Antibody Fv design against a HEPN domain-containing protein

The site on this HEPN domain-containing protein from the PVC group poses a mixed chemical problem. A binder has to cover aliphatic and aromatic side chains, accommodate a lysine-rich helical surface and find partners for exposed loop backbone.

Target sequence: MDNLTIEDLENLSKQRLKDAEVLYAAGRYDGAFYICGYAVELALKKKICITLGWDGYPGRGKGSEKYKSFKTHKFEDLLHFSGVEKKINKQFLSEWSIVMKWDPEIRYSSKKQTDGDAENLINSAKILLKCL

Starting Fv: VH: EVQLQQSGPELVQPGASVKISCKTSGYDFAIYVIHWVKQSHGKSLEWIGGIIPIYGIASYKQSFKDKATLTVDKSSSTAYMELNSLTSEDSAVYYCATLTYAYWGQGTLVTVSA VL: DILLTQSPAILSVSPGERVSFSCRASQSVIDYLHWFQQRINGSPRLLIEYATMLESGIPSRFSGSGSGTDFTLTINSVESEDIADYYCQQTNYPPPTFGSGTKLEIK

Predicted starting complex, target first:
Amino acid sequence: MDNLTIEDLENLSKQRLKDAEVLYAAGRYDGAFYICGYAVELALKKKICITLGWDGYPGRGKGSEKYKSFKTHKFEDLLHFSGVEKKINKQFLSEWSIVMKWDPEIRYSSKKQTDGDAENLINSAKILLKCL
Amino acid sequence: EVQLQQSGPELVQPGASVKISCKTSGYDFAIYVIHWVKQSHGKSLEWIGGIIPIYGIASYKQSFKDKATLTVDKSSSTAYMELNSLTSEDSAVYYCATLTYAYWGQGTLVTVSA
Amino acid sequence: DILLTQSPAILSVSPGERVSFSCRASQSVIDYLHWFQQRINGSPRLLIEYATMLESGIPSRFSGSGSGTDFTLTINSVESEDIADYYCQQTNYPPPTFGSGTKLEIK
């Protein structure tokens, strides 16, 4: 399977949010923070598919070279393509400002996330996923 | 400020092709989807497809996949729609729209006369 | 494709009256429902985004309400420049679809 469907993206997004909540409850704040960002990313990719009329988001594999920029984790780019930028900026700016600091490169960082960092990201992601 | 200026009306014969332009200004052309919409006389609006200008990636409603081709010229901030194999059912006003349908072109009337 | 049913097809009112336009979706579109005005010989004009968000530059007499499947556009005091066709659009399911429209006439 080369593409994630809209249904796949929605289901995976919900699963990553649940994973983050489990990790948070277990005191695994770095892991909770890291996984939670993917919940938001997957929801944004779902919205991109809806806006473009795609059945699914381009996956990994041969023949996906021209879609390399669509494999980005940069939330600013994803929001621009999503068609919901105005809604997010007008109604959810505070939640967005918290989640847009997330970067998958934190998996290489020695900086530890506090329980407050993970909680803020999870709470903001929960709110955003309801509108995405 | 934001402006979408479409090419003028077209009167064409059945079987011909037509290419409609949509020249944009006043915003970042590259990063916002350009949508194309059909409005037949006395009927509602119908989405044809959309294109992301920075990548030139287009998508189409299924009924328009073999009818319409969307392209862009980034250097001139212009989007194009080509309609092929025209029939009288293609007679309509065609619009471009962007910034999540906040801005629309003035429309291009295409008339296919038998 | 998501069907948007607008009713009535024609609304005929006097200046200053309150008028409401109905749009019903064939399945839930959450709040991804938008309203457009189209005057004769004009392009569509975005009035309301996401069921309730008034677009910049649109007079405050316009408002939107609803969620899920049932949506309403309201003009609380109709003016002569409001003579137009009104369309709803959903963007929750591809392809985006439009309603059949409601024509507003002034008596």
């Amino acid at each position: 399977m080369d593409n994630l469907t809209i249904e796949d993206l929605e289901n995976l997004s919900k699963q990553r949010l649940k994973d983050a909540e489990v990790l948070y409850a277990a005191g695994r704040y770095d892991g909770a923070f890291y996984i939670c960002g993917y919940a938001v990313e997957l929801a944004l990719k779902k919205k991109i598919c809806i806006t473009l009329g795609w059945d699914g988001y381009p996956g990994r594999g041969k023949g996906s070279e021209k879609y390399k920029s669509f494999k980005t984790h940069k939330f600013e780019d994803l929001l621009h393509f999503s068609g919901v930028e105005k809604k997010i900026n007008k109604q959810f700016l505070s939640e967005w400002s918290i989640v847009m600091k997330w970067d998958p490169e934190i998996r290489y960082s020695s900086k530890k996330q506090t329980d407050g960092d993970a909680e803020n990201l999870i709470n903001s992601a929960k709110i955003l996923l309801k509108c995405l | 400020e934001v402006q979408l200026q479409q090419s003028g009306p077209e009167l064409v014969q059945p079987g011909a092709s037509v290419k409609i332009s949509c020249k944009t200004s006043g915003y970042d052309f590259a990063i916002y989807v350009i949508h194309w919409v059909k409005q037949s006389h006395g009927k509602s609006l119908e989405w044809i497809g959309g294109i992301i200008p920075i990548y030139g990636i287009a998508s189409y409603k299924q009924s328009f996949k073999d009818k319409a081709t969307l392209t862009v010229d980034k250097s001139s901030s212009t989007a194009y729609m080509e309609l092929n194999s025209l029939t009288s059912e293609d007679s309509a006003v065609y619009y471009c729209a962007t910034l999540t349908y906040a801005y629309w072109g003035q429309g291009t009337l295409v008339t296919v006369s038998a | 494709d998501i069907l948007l049913t607008q009713s009535p097809a024609i609304l005929s009112v006097s200046p200053g009256e309150r008028v409401s336009f109905s749009c019903r979706a064939s399945q839930s579109v959450i709040d991804y429902l938008h309203w457009f005005q189209q005057r004769i010989n004009g392009s569509p004009r975005l009035l309301i985004e996401y069921a309730t968000m008034l677009e910049s530059g649109i007079p405050s007499r316009f408002s939107g309400s609803g969620s899920g499947t049932d949506f309403t556009l309201t003009i609380n005091s109709v003016e002569s420049e409001d003579i137009a066709d009104y369309y709803c659009q959903q963007t929750n399911y591809p392809p985006p679809t439009f309603g059949s429209g409601t024509k507003l006439e002034i008596k």

All structures and outcomes here are computed, and none has been confirmed by experiment. Binder residues carry HC for the heavy chain or LC for the light chain, and unprefixed residues belong to the target. Numbering is sequential along each chain.

In the starting design, the first incumbent, CDR-H2 covers the target's L52, W54, Y67, F70 and F81, while the light chain meets K47, K86, K87 and K90.

Trial 1 combines HC S59M in CDR-H2 with LC M53R in CDR-L2 and ranks far worse. The serine hydrogen-bonds to the L52 backbone, and LC M53 lies against K87, K90 and Q91. The variant cannot be placed reliably. Losing the hydroxyl or adding positive charge beside lysines could each be responsible.

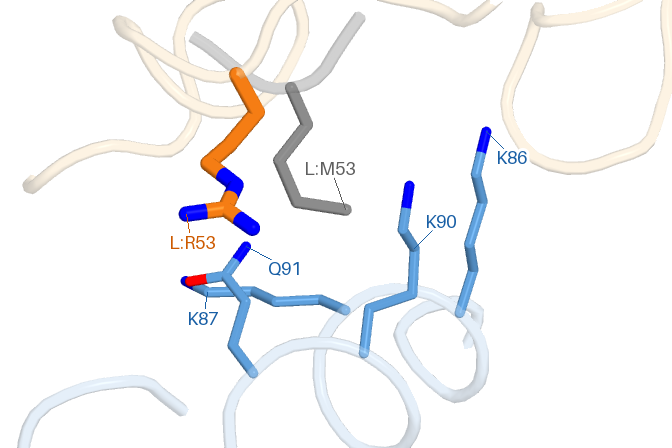
LC M53R near target K86, K87, K90 and Q91, with the old side chain gray, the new one orange and target residues blue. Throughout, dashed lines are the polar contacts of just the one model drawn; only those that persist from model to model count as bonds in the text.

Trial 2 makes the framework substitution LC E49D, and predicted binding is essentially unchanged. The shorter acid stops packing against K86 but keeps the salt bridge, suggesting that charge matters more than reach. The incumbent stays.

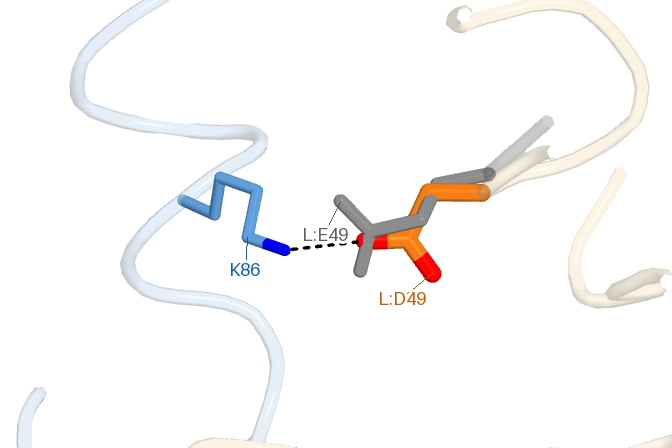
LC E49D beside target K86.

Trial 3 pairs HC I31N in CDR-H1 with LC I30R in CDR-L1 and is predicted to stabilize the complex. HC N31 rests on H80 as the isoleucine does. LC I30 has no steady contact, whereas arginine hydrogen-bonds to the backbone of the terminal L132, despite the like charge of nearby K47. Elsewhere, HC Y32 gains packing and a hydrogen bond with H80, and HC T100 bonds to the G83 backbone. These additions may explain the gain, though neither substitution is isolated. Both enter the incumbent.

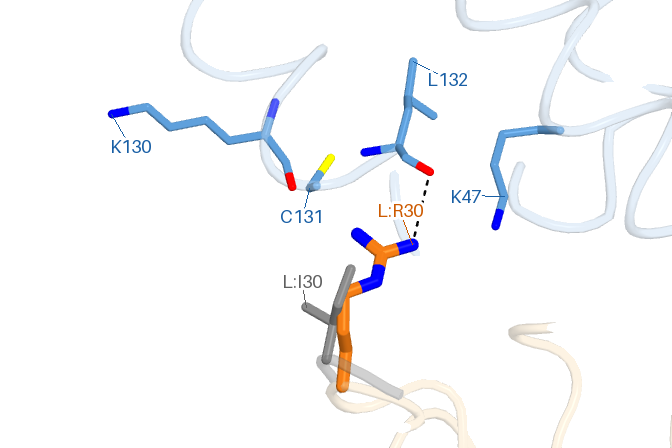
LC I30R with target K47, K130, C131 and L132.

Trial 4, LC Y50L in CDR-L2 with LC P94F in CDR-L3, sharply reduces predicted binding. The tyrosine bonds to the G83 backbone and leans on K87, while the proline fits against I6, I50 and G53. No dependable model of the new interface emerges. Leucine cannot make that hydrogen bond and phenylalanine may be too bulky, but the two effects cannot be separated.

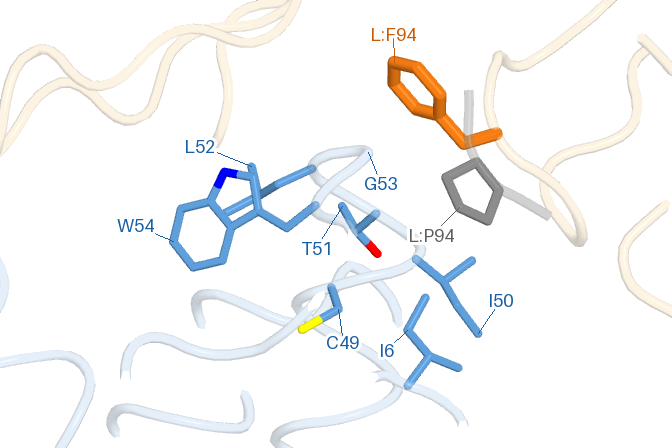
LC P94F with target I6 and the stretch from C49 to W54.

Trial 5 introduces HC Y32W in CDR-H1 and ranks worse. Tyrosine packs against and hydrogen-bonds to both H80 and E85. Tryptophan retains only the E85 packing, and the bond from HC T100 to G83 also disappears. The larger ring seems a poor replacement for a well-placed hydroxyl.

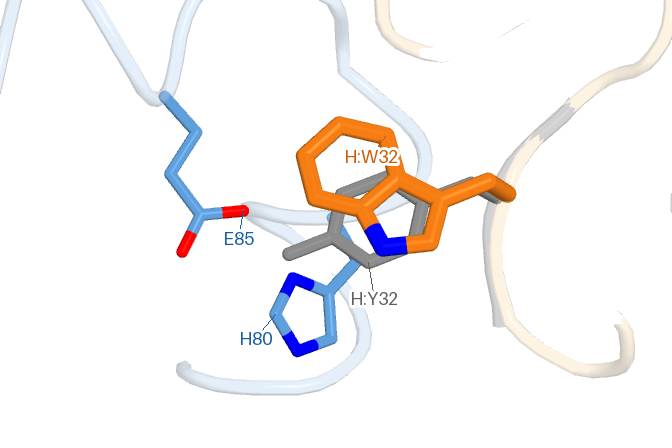
HC Y32W with target H80 and E85.

Trial 6 combines HC I57T in CDR-H2 with LC R30T and is predicted to destabilize the complex greatly. HC I57 touches W54, Y67 and F70, of which threonine keeps only Y67, and LC T30 gives up the L132 bond. Packing on H80 by HC N31 and HC Y32 is lost, as is that of HC W47 on L52, although HC Y55 gains a bond to S69. Thinner hydrophobic cover and the missing light-chain anchor may both contribute.

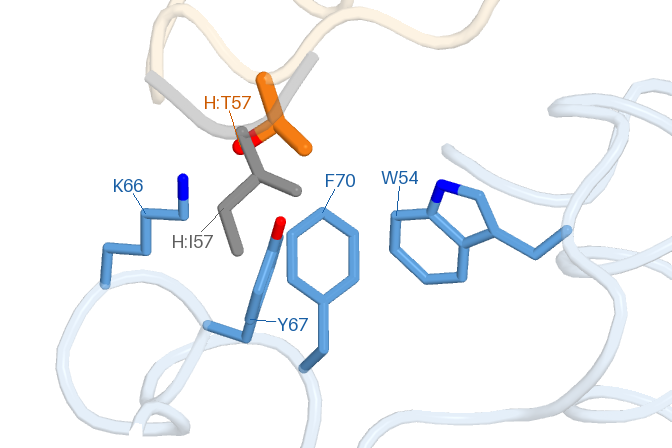
HC I57T with target W54, K66, Y67 and F70.

Trial 7 places HC G50I and HC S59M together in CDR-H2 and ranks far worse. In the incumbent, the glycine just grazes L52, and the serine bonds to W54 and the L52 backbone. The variant's placement is too uncertain to read contacts from. Crowding around L52 and lost hydrogen bonds are plausible causes. Sharing HC S59M with trial 1 makes that substitution a suspect, without isolating it.

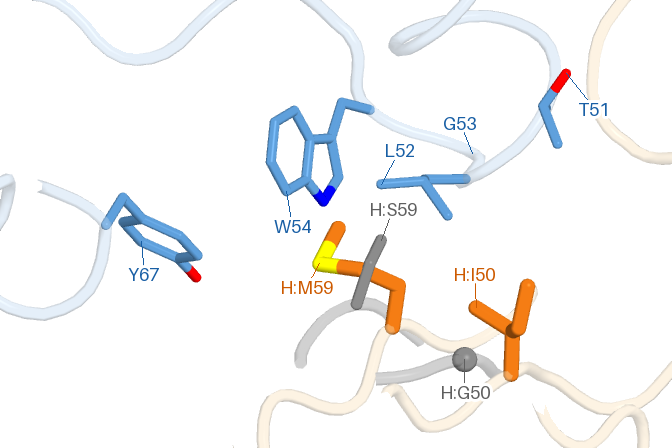
HC S59M and HC G50I with target T51, L52, G53, W54 and Y67.

Trial 8, HC Y55F in CDR-H2, ranks about level with the incumbent and is not kept. Both rings lie against S69, F70 and F81, so the hydroxyl appears dispensable. HC W47 loses its contact with G53 at no evident cost.

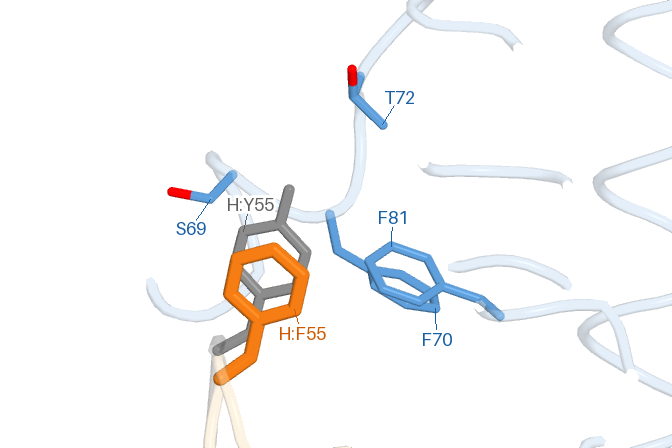
HC Y55F with target S69, F70, T72 and F81.

Trial 9 joins HC V33M in CDR-H1 to LC R30M, and predicted binding is greatly reduced. The valine sits against L52 and the arginine bonds to L132, but no trustworthy arrangement is found for their replacements. Methionine might overfill the first position, and its side chain cannot donate the hydrogen bond at the second.

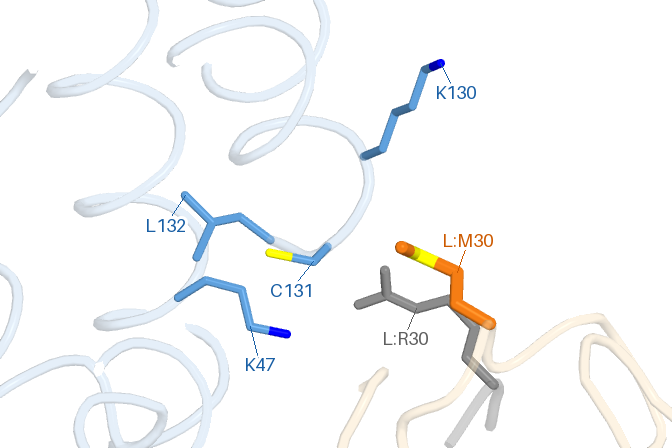
LC R30M with target K47, K130, C131 and L132.

Trial 10 couples HC Y32I with HC T100N in CDR-H3 and ranks worse. Asparagine preserves the bond to the G83 backbone, but isoleucine only brushes H80, losing the tyrosine's bonds to H80 and E85. LC M53 also slips off Q91. Given trial 5, removing the tyrosine is the likelier cause.

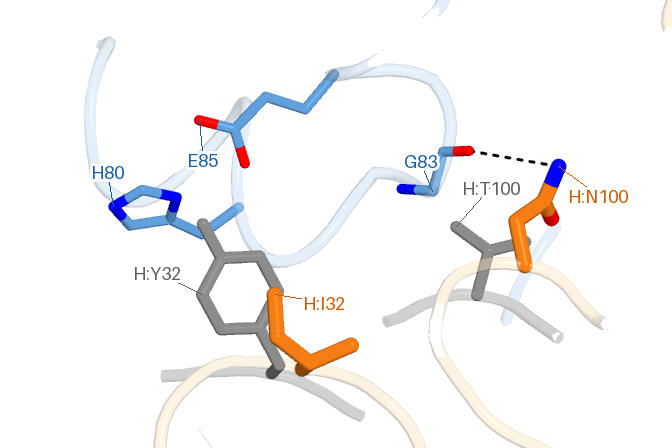
HC Y32I and HC T100N with target H80, G83 and E85.

Trial 11 makes HC V33T alone and is predicted to destabilize the complex severely. Threonine resembles valine in shape, yet hardly meets L52. Hydrogen bonds also vanish from HC Y32 to H80, HC S59 to W54 and HC T100 to G83. A hydroxyl probably suits this nonpolar contact poorly, and the wider losses suggest that valine helps seat the heavy chain.

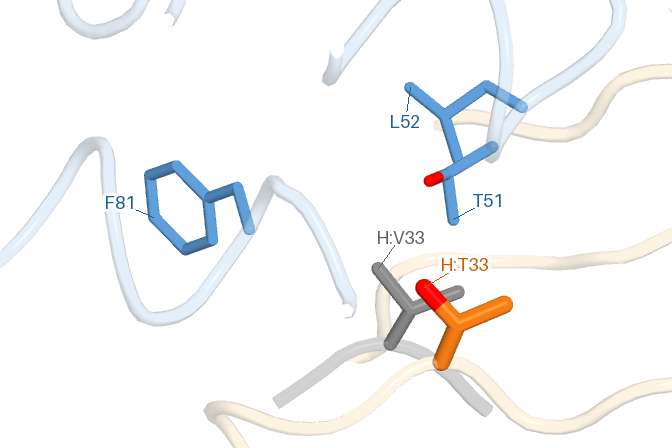
HC V33T with target T51, L52 and F81.

Trial 12 introduces HC T100E, and predicted binding is improved over the incumbent from trial 3. Threonine bonds to the G83 backbone, whereas glutamate lies along G83 to K86 and bonds to the backbone of V84, E85 and K86. Here a loop enters a helix, where free amide groups typically welcome a carboxylate. That likely outweighs repulsion from E85. The substitution is carried forward.

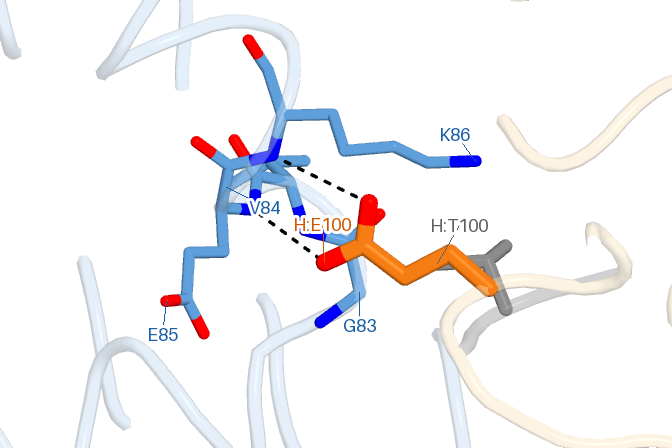
HC T100E with target G83, V84, E85 and K86.

Trial 13, HC I34L in CDR-H1 with LC Y32F in CDR-L1, leaves predicted binding about the same. Neither residue at HC 34 steadily touches the target. Phenylalanine loses the tyrosine's bonds to K47 and the C131 backbone, but stays against K47 and trades V84 for L132. The ring may therefore supply most of this position's value. Neither substitution is kept.

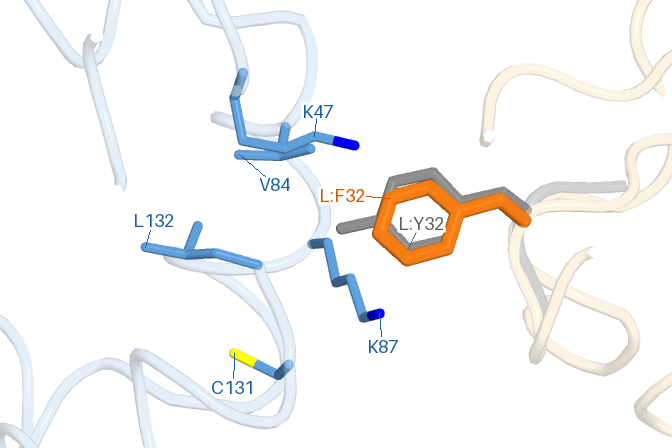
LC Y32F with target K47, V84, K87, C131 and L132.

Trial 14 makes HC A30M in CDR-H1, with no appreciable change in rank. Neither side chain holds a contact with the target, which fits the result, and alanine stays.

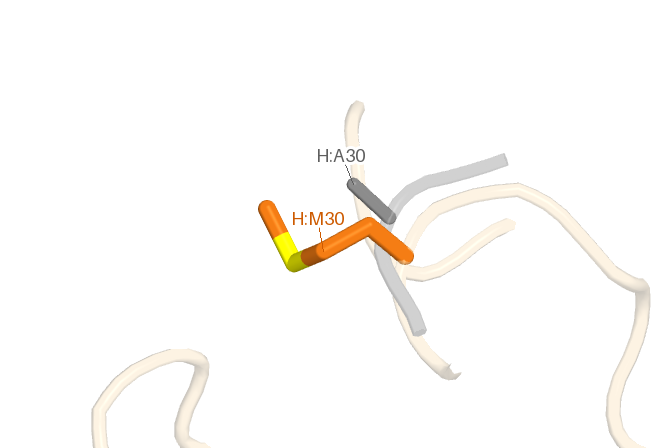
HC A30M, with no target residue close enough to draw.

Trial 15 combines HC S59N with LC M53T and ranks better. Asparagine keeps the L52 backbone bond and adds one to the G53 backbone, while touching W54 without the serine's hydrogen bond to it. Threonine largely withdraws from K90 and Q91, where methionine packs, and LC E49 gains a salt bridge to K90. Either new polar contact could account for the gain, and both substitutions are kept.

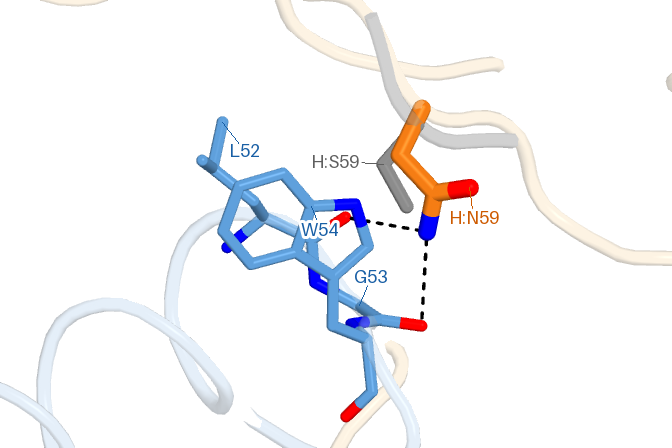
HC S59N with target L52, G53 and W54.

The best design overall carries HC I31N, HC S59N, HC T100E, LC I30R and LC M53T. It ranks far better than the start, and its interface is predicted with moderate confidence.

Final Fv: VH: EVQLQQSGPELVQPGASVKISCKTSGYDFANYVIHWVKQSHGKSLEWIGGIIPIYGIANYKQSFKDKATLTVDKSSSTAYMELNSLTSEDSAVYYCATLEYAYWGQGTLVTVSA VL: DILLTQSPAILSVSPGERVSFSCRASQSVRDYLHWFQQRINGSPRLLIEYATTLESGIPSRFSGSGSGTDFTLTINSVESEDIADYYCQQTNYPPPTFGSGTKLEIK

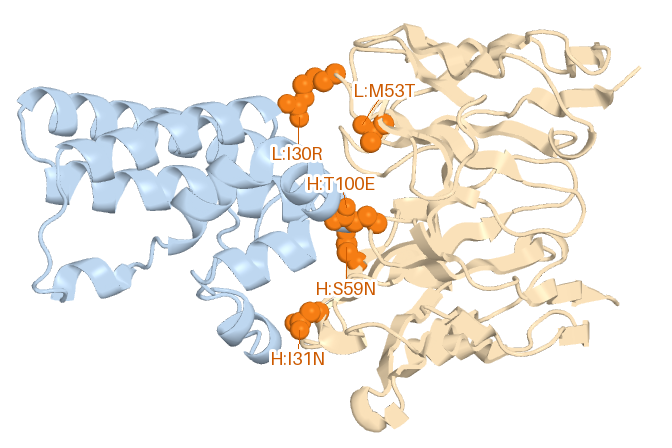
The final complex, with the target pale blue, the binder pale orange and side chains that differ from the start as orange spheres.

Against this target, the predictions favor nonpolar cover of L52 and the neighboring aromatics, supplied by HC V33, HC W47, HC I52, HC I57 and either tyrosine or phenylalanine at HC 55. Around that core, they favor side chains that hydrogen-bond to target backbone. Glutamate at HC 100 has the clearest support, while asparagine at HC 59 and arginine at LC 30 improve the ranking as members of pairs. They also favor tyrosine at HC 32 for H80 and E85, and accept either acid at LC 49 for K86 and either tyrosine or phenylalanine at LC 32 for K47.

The predictions argue most directly against a polar threonine at HC 33 and against replacing HC Y32. Paired substitutions give less certain warnings against added hydrophobic bulk at HC 33, HC 50, HC 59 or LC 94, shrinking HC I57, removing LC Y50 or LC R30, and placing arginine among the lysines facing LC 53.